# Reshaping a minibinder against a SnoaL-like enzyme

The target is a putative bacterial SnoaL-like aldol condensation-catalyzing enzyme.

Target sequence: MKKAGFTFSFILLFAFNSFSQDQKAMLFSKDPQLAKNKKLVYDFWREVLEGGHLDLASKYLLPTYIQHNPNVPTGRQGFIDFFSKFAKPRVISATIKENLISIVAEGDLVVLSFKEEHPDPKAPGKKYTTTSFDMLRIENNKIAEHWDSALKE

Starting binder: MRDLEELSKEEVEKLAEEIIEEARKIEDAEEAMKYAIDELRRILKFTREDRKIFREFKIYLKYYPRFGFDLEDFFENLLSALLERAER

Here is the predicted structure of the unmutated complex.
């Protein structure tokens, strides 16, 4: 029998991952401030990013918001001006529609991770999976700063 | 390879519409957007100003699922950007 231990481990891993995908559970924290920080970021994702409601940006972003992605202007107004060319308001979903893996919070930081699927350039008709991460700093109950791993386009 | 500034507005419109029509045949939206960008890069000589424009469309592509826009919004913006460049 080939890799009986691997088969058992893979089965447990798949079941655990399926169980951990409840977005409501991801917002929990024993620390009320960390739970609040996660919810702030979660609602920003749903309402402003996915929902396209840039008029709500001031609810979530400090005026002095710092953007570290080299392709996106810094500042709250810079964020609004940049995305105003693209965003279209939509009905806000109760959950994040992107394939969210986790939200974690510690200190003044919140990190989201997402599973992504992309067309495989070396295997036509097939896709590969990868992961993306976003880190946000909270200050005065608003988003003060954002990082991701984007390279300059 | 042709310089965008050497094309008439009508030539640019026809070129863009042909690319968009072929891109619409692609079922996956990310692949369709990538196809359109790649075809433009293959047949047009880009100036530094043109590169700034296409950076925005590459950011579109990277953030497509996140920012509440669809494939038709991408195509409309692409066509408008090309026509604006051709109006010199």

All structures here are computed, so every effect on binding is a prediction rather than a measurement.

## Round 1: Tyr60Ile + Phe69Tyr

Q: Binder Tyr60, in helix 3, rests on target Phe86, while binder loop residue Phe69 grazes target Phe86 and Arg90. What does Tyr60Ile + Phe69Tyr do?

A: The pair is predicted to improve binding, making this design the parent for further replacements. Ile60 meets target Phe83 and Phe86, and Tyr69 settles against Phe86, though binder Arg66 loses a backbone hydrogen bond to target Glu50. Better packing on these rings may explain the gain, but neither replacement can be credited alone.

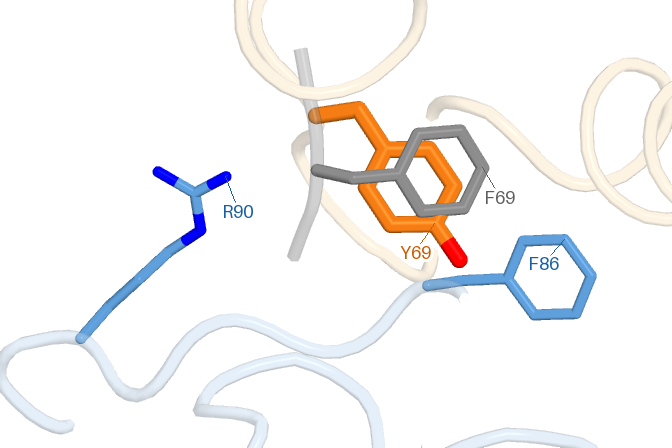
Phe69Tyr, with the old side chain gray, the new one orange, and target Phe86 and Arg90 blue. Here and below, any dashes link polar atoms that lie close in one sampled model; the description keeps to bonds found in a majority of the models.

## Round 2: Glu56Val + Lys62Asn

Q: In binder helix 3, Glu56 touches target Phe82 and forms a salt bridge with Lys85; binder Lys62 pairs with target Glu153. What if both become neutral?

A: A much weaker binder is expected, and the parent stays. No reliable pose emerges, possibly because those charge pairs help position the helix.

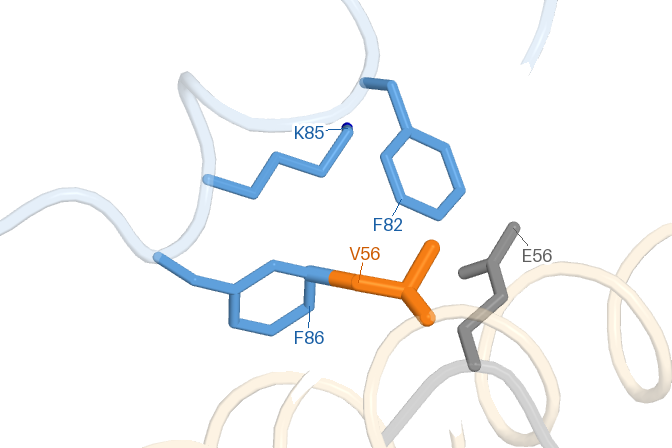
Glu56Val beside target Phe82, Lys85 and Phe86.

## Round 3: Leu61Ala

Q: Binder Leu61, in helix 3, makes no lasting target contact. Does trimming it to alanine matter?

A: Leu61Ala is predicted to improve binding and is kept. Ala61 has no lasting contact either, but the pose shifts. Binder Ile59, Ile60 and Tyr64 gain packing with target Phe82, Lys85 and Phe86, respectively, while contacts with target His118, Pro119 and Lys127 are lost. The benefit probably comes indirectly, from reseating the helix.

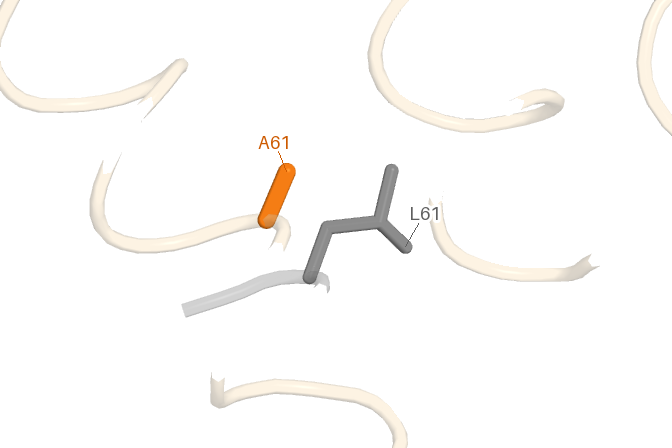
Leu61Ala, with no target residue near enough to draw.

## Round 4: Tyr63Ile

Q: Binder Tyr63, in helix 3, hydrogen-bonds to target Asn69 and leans on Phe82. How does isoleucine fare?

A: This design is expected to be a stronger binder and becomes the parent. Ile63 gives up the hydrogen bond but touches target Phe82, Phe83 and Phe86, while binder Ile59 and Ile60 lose some packing. Contacts with target His118 and Pro119 return. A branched hydrocarbon seems to suit the phenylalanine cluster better than a long, polar-tipped ring.

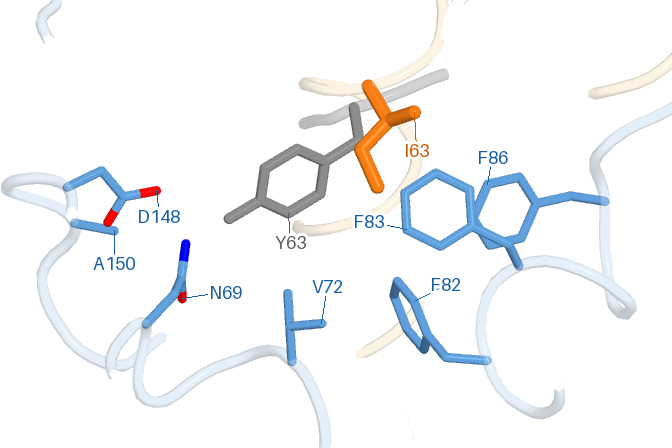
Tyr63Ile among target residues including Asn69, Phe82, Phe83 and Phe86.

## Round 5: Tyr64Ala + Asp73Trp

Q: Binder Tyr64, in helix 3, lies against target Phe86 and hydrogen-bonds to its backbone. Binder Asp73, in helix 4, forms a salt bridge with target Lys88. What follows from shrinking one and enlarging the other?

A: Predicted binding improves, and both replacements carry forward. Ala64 still touches target Phe86, while Trp73 covers Phe86 and Lys88 and hydrogen-bonds to the target's Ala87 backbone. The broad indole may repay the lost polar contacts, although its share of the gain is not isolated.

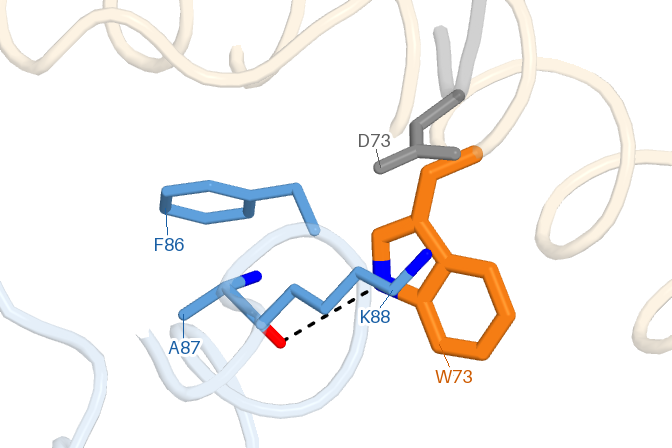
Asp73Trp with target Phe86, Ala87 and Lys88.

## Round 6: Val12Leu + Ile60Leu + Asn77Gly

Q: Binder Val12, in helix 1, has no persistent target contact, and Ile60 touches target Phe82, Lys85 and Phe86. Binder Asn77, in helix 4, contacts target Lys85 and hydrogen-bonds to its backbone. How do leucines at 12 and 60 and glycine at 77 compare?

A: Together they are predicted to impair binding and are dropped. Leu60 keeps the same partners, but Gly77 only brushes target Lys85, and binder Trp73 lets go of target Phe86 and the Ala87 backbone. Glycine removes a hydrogen bond and may also loosen helix 4.

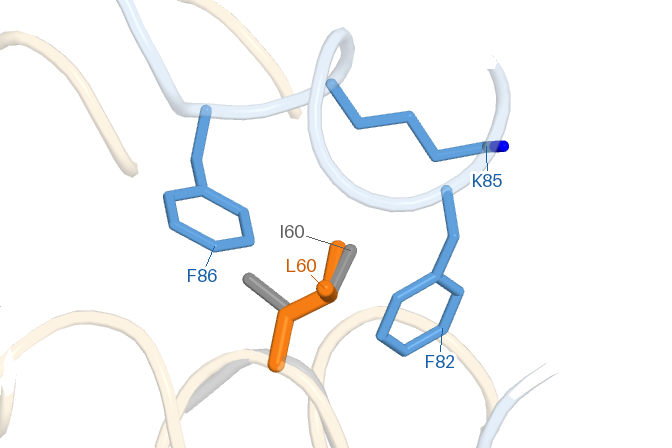
Ile60Leu against target Phe82, Lys85 and Phe86.

## Round 7: Phe67Leu

Q: Binder Phe67, at the end of helix 3, nestles against target Trp45, Leu49, Glu50 and Phe83. What does leucine do here?

A: Phe67Leu is predicted to impair binding sharply, so the parent stands. Leu67 retains target Leu49, Phe83 and a backbone hydrogen bond to Arg90, but misses Trp45 and Glu50. In this parent, the smaller side chain may underfill the site.

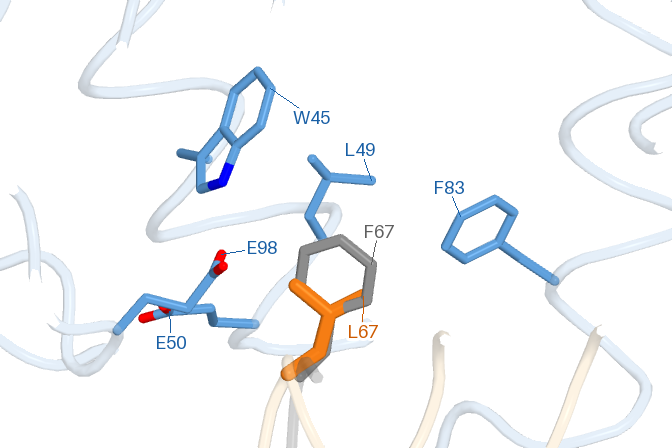
Phe67Leu with target Trp45, Leu49, Glu50, Phe83 and Glu98.

## Round 8: Ile59Val

Q: Binder Ile59, in helix 3, contacts target Asn71, Phe82 and Glu153. What changes with valine, one carbon smaller?

A: Predicted binding is about the same, and the parent keeps isoleucine. Valine reaches the same partners, suggesting the extra carbon adds little.

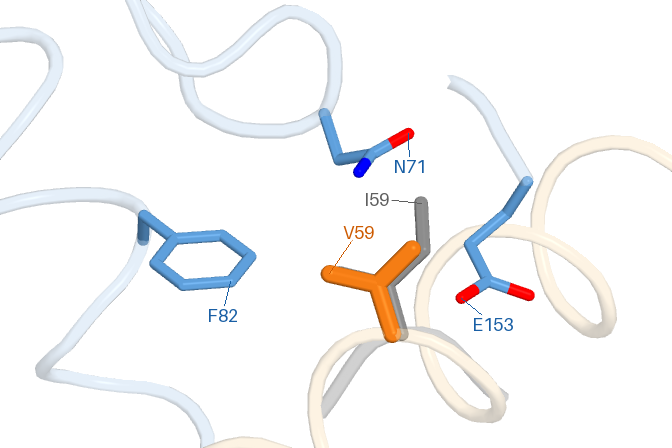
Ile59Val near target Asn71, Phe82 and Glu153.

## Round 9: Ile60Leu + Asn77Gly

Q: Binder Ile60 sits on target Phe82, Lys85 and Phe86, and binder Asn77 bonds to the Lys85 backbone. What do these replacements do without Val12Leu?

A: The result is expected to be a far weaker binder and is discarded. Again Leu60 keeps its partners and Gly77 loses the hydrogen bond. Binder Tyr69 also slips from target Leu49, Glu50 and Gly52. Glycine is a plausible cause, but Ile60Leu accompanies it both times, so blame remains shared.

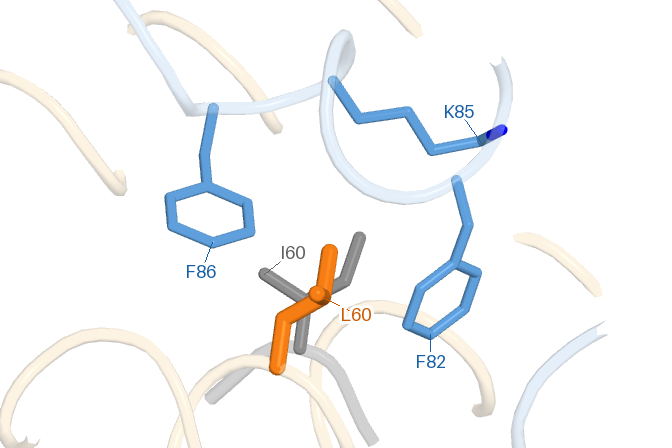
Ile60Leu beside target Phe82, Lys85 and Phe86.

## Round 10: Arg55Asn

Q: Binder Arg55, in helix 3, has no stable target partner in this parent. What does a short, neutral asparagine do?

A: Binding is predicted to be essentially unchanged, and the parent remains. Asn55 finds no partner either, so the charge appears dispensable.

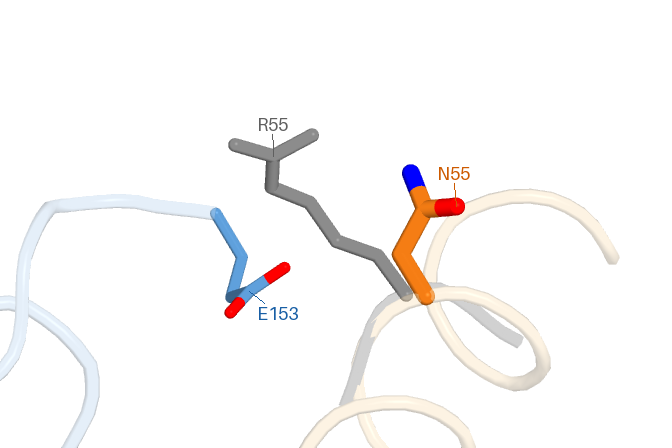
Arg55Asn with target Glu153.

## Round 11: Glu31Val + Arg66Lys

Q: Binder Glu31, in helix 2, touches target Pro119. Binder Arg66, in helix 3, lies against target Phe114 and forms salt bridges with Glu98 and Asp134. How do valine and lysine compare?

A: They are predicted to impair binding severely and are not kept. Val31 still meets target Pro119. Lys66 holds target Glu98 but trades Asp134 and Phe114 for Glu116 and Ser132, and binder Tyr69 loses hydrogen bonds to the target backbone. Arginine's flat, forked tip may span the acidic site in a way lysine cannot, though Glu31Val could contribute.

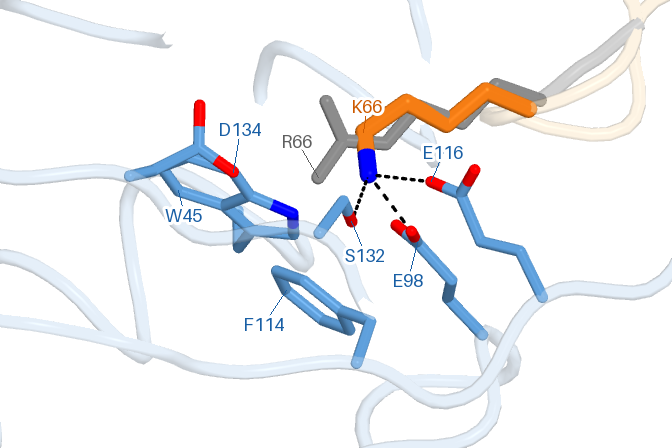
Arg66Lys among target residues including Glu98, Phe114, Glu116, Ser132 and Asp134.

## Round 12: Arg66Met + Tyr69Leu

Q: Binder Arg66 pairs with target Glu98 and Asp134. Binder Tyr69 hydrogen-bonds to the target backbone at Leu49, Glu50 and Gly52 and lies along Phe86, Ala87, Lys88 and Arg90. What if both turn nonpolar?

A: Expected binding falls steeply, leaving the parent in place. The complex has no dependable pose, plausibly because methionine and leucine cannot supply those salt bridges and side-chain hydrogen bonds.

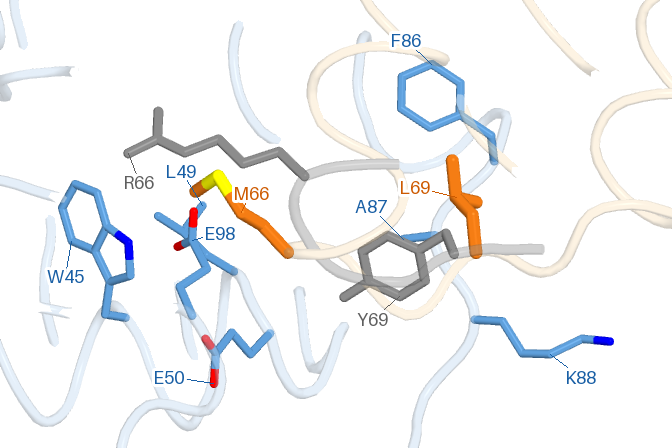
Arg66Met + Tyr69Leu with target residues including Leu49, Glu50, Phe86 and Glu98.

## Round 13: Arg55Lys

Q: Binder Arg55 lacks a lasting target contact. What happens with lysine, which keeps the charge?

A: Predicted binding hardly moves, and the parent is retained. Lys55 merely skims target Glu153, consistent with a peripheral position.

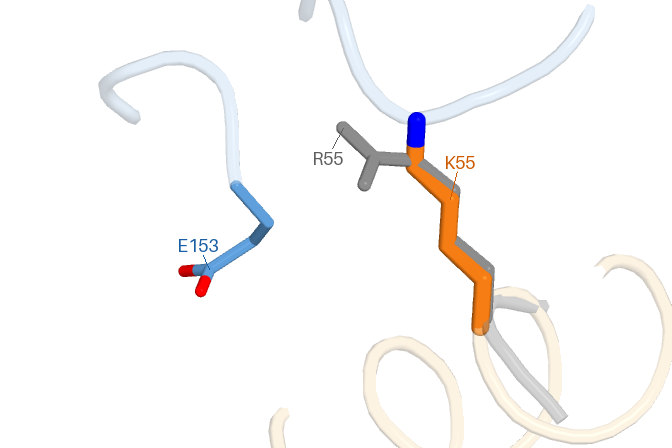
Arg55Lys near target Glu153.

## Round 14: Arg55Lys + Ile59Val + Phe67Leu

Q: Binder Arg55 has no regular partner, and Ile59 meets target Asn71, Phe82 and Glu153. Binder Phe67 meets target Trp45, Leu49, Glu50 and Phe83. How do these previously separate replacements behave together?

A: The combination is predicted to improve binding and becomes the parent, although singly two were neutral and Phe67Leu was very unfavorable. Lys55 stays free, Val59 keeps its partners, and Leu67 again misses target Trp45 and Glu50. Binder Glu56 and Ile63 gain packing with target Phe82 and Phe83, respectively, and binder Tyr69 bonds to the target's Lys88 backbone, while other contacts lapse. The smaller side chains may let the helix settle differently, but the contacts do not clearly explain the reversal.

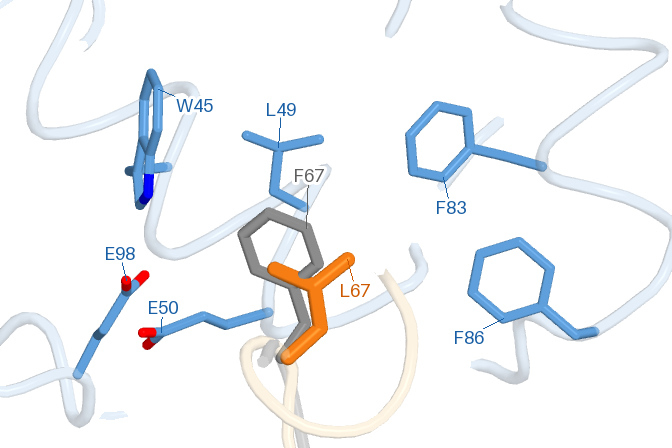
Phe67Leu amid target Trp45, Leu49, Glu50, Phe83, Phe86 and Glu98.

## Round 15: Lys34Asp + Ile63Arg + Arg66Ile

Q: Binder Lys34, in helix 2, grazes target Glu153. Binder Ile63 rests on target Phe82 and Phe83, and binder Arg66 pairs with target Glu98 and Asp134. What comes of reversing the first charge and swapping the other two residues?

A: A much weaker binder is expected, and the parent stays. No trustworthy pose is found. Placing a charge against the phenylalanines while removing one from the acidic site probably mismatches both surfaces, though the three effects cannot be separated.

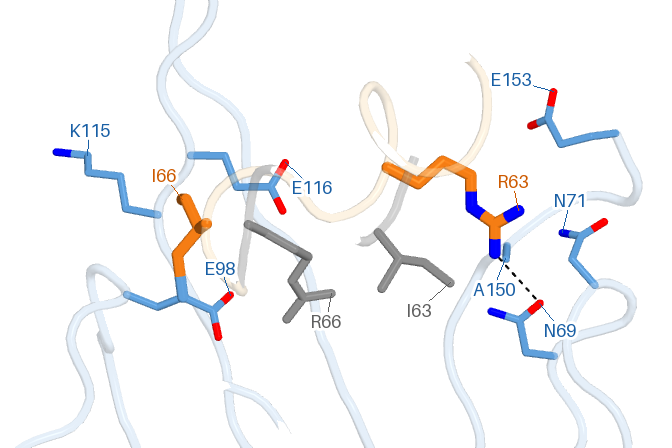
Ile63Arg + Arg66Ile with target residues including Asn69, Asn71, Glu98, Glu116 and Glu153.

## What the predictions favor

The best design comes from round 14 and is expected to bind far more strongly than the start. It carries Arg55Lys + Ile59Val + Tyr60Ile + Leu61Ala + Tyr63Ile + Tyr64Ala + Phe67Leu + Phe69Tyr + Asp73Trp.

Final binder: MRDLEELSKEEVEKLAEEIIEEARKIEDAEEAMKYAIDELRRILKFTREDRKIFKEFKVIAKIAPRLGYDLEWFFENLLSALLERAER

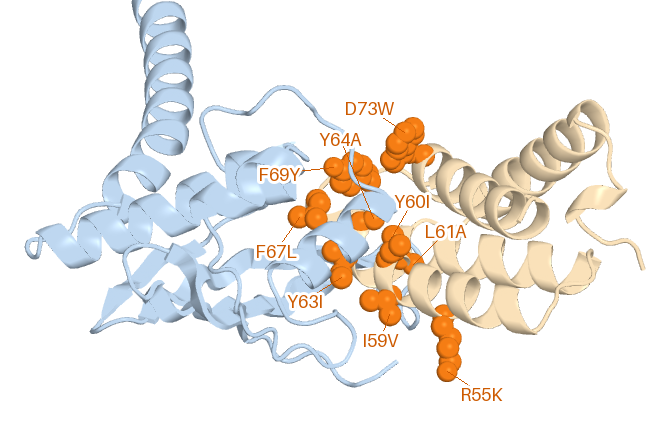
The final complex, with the target pale blue, the binder pale orange, and side chains changed from the start as orange spheres.

The predictions favor compact nonpolar side chains at binder positions 59, 60, 63 and 64, facing target Phe82, Phe83 and Phe86, with alanine at 61 apparently helping indirectly. At binder 69 and 73, they favor aromatics that can both pack against the target's Phe86–Arg90 loop and hydrogen-bond to its backbone. Complementary charges surround this core: binder Arg66 with target Glu98 and Asp134, binder Glu56 with target Lys85, and binder Lys62 with target Glu153.

Binder position 55 is tolerant. Position 67 offers a hydrophobic side chain to target Leu49 and Phe83, with leucine favored only alongside Lys55 and Val59 among the binders tried. Judging from grouped replacements, the predictions discourage replacing binder Arg66, even with lysine, neutralizing 56 and 62 together, putting a charge at 63 or leucine at 69, and combining Leu60 with Gly77.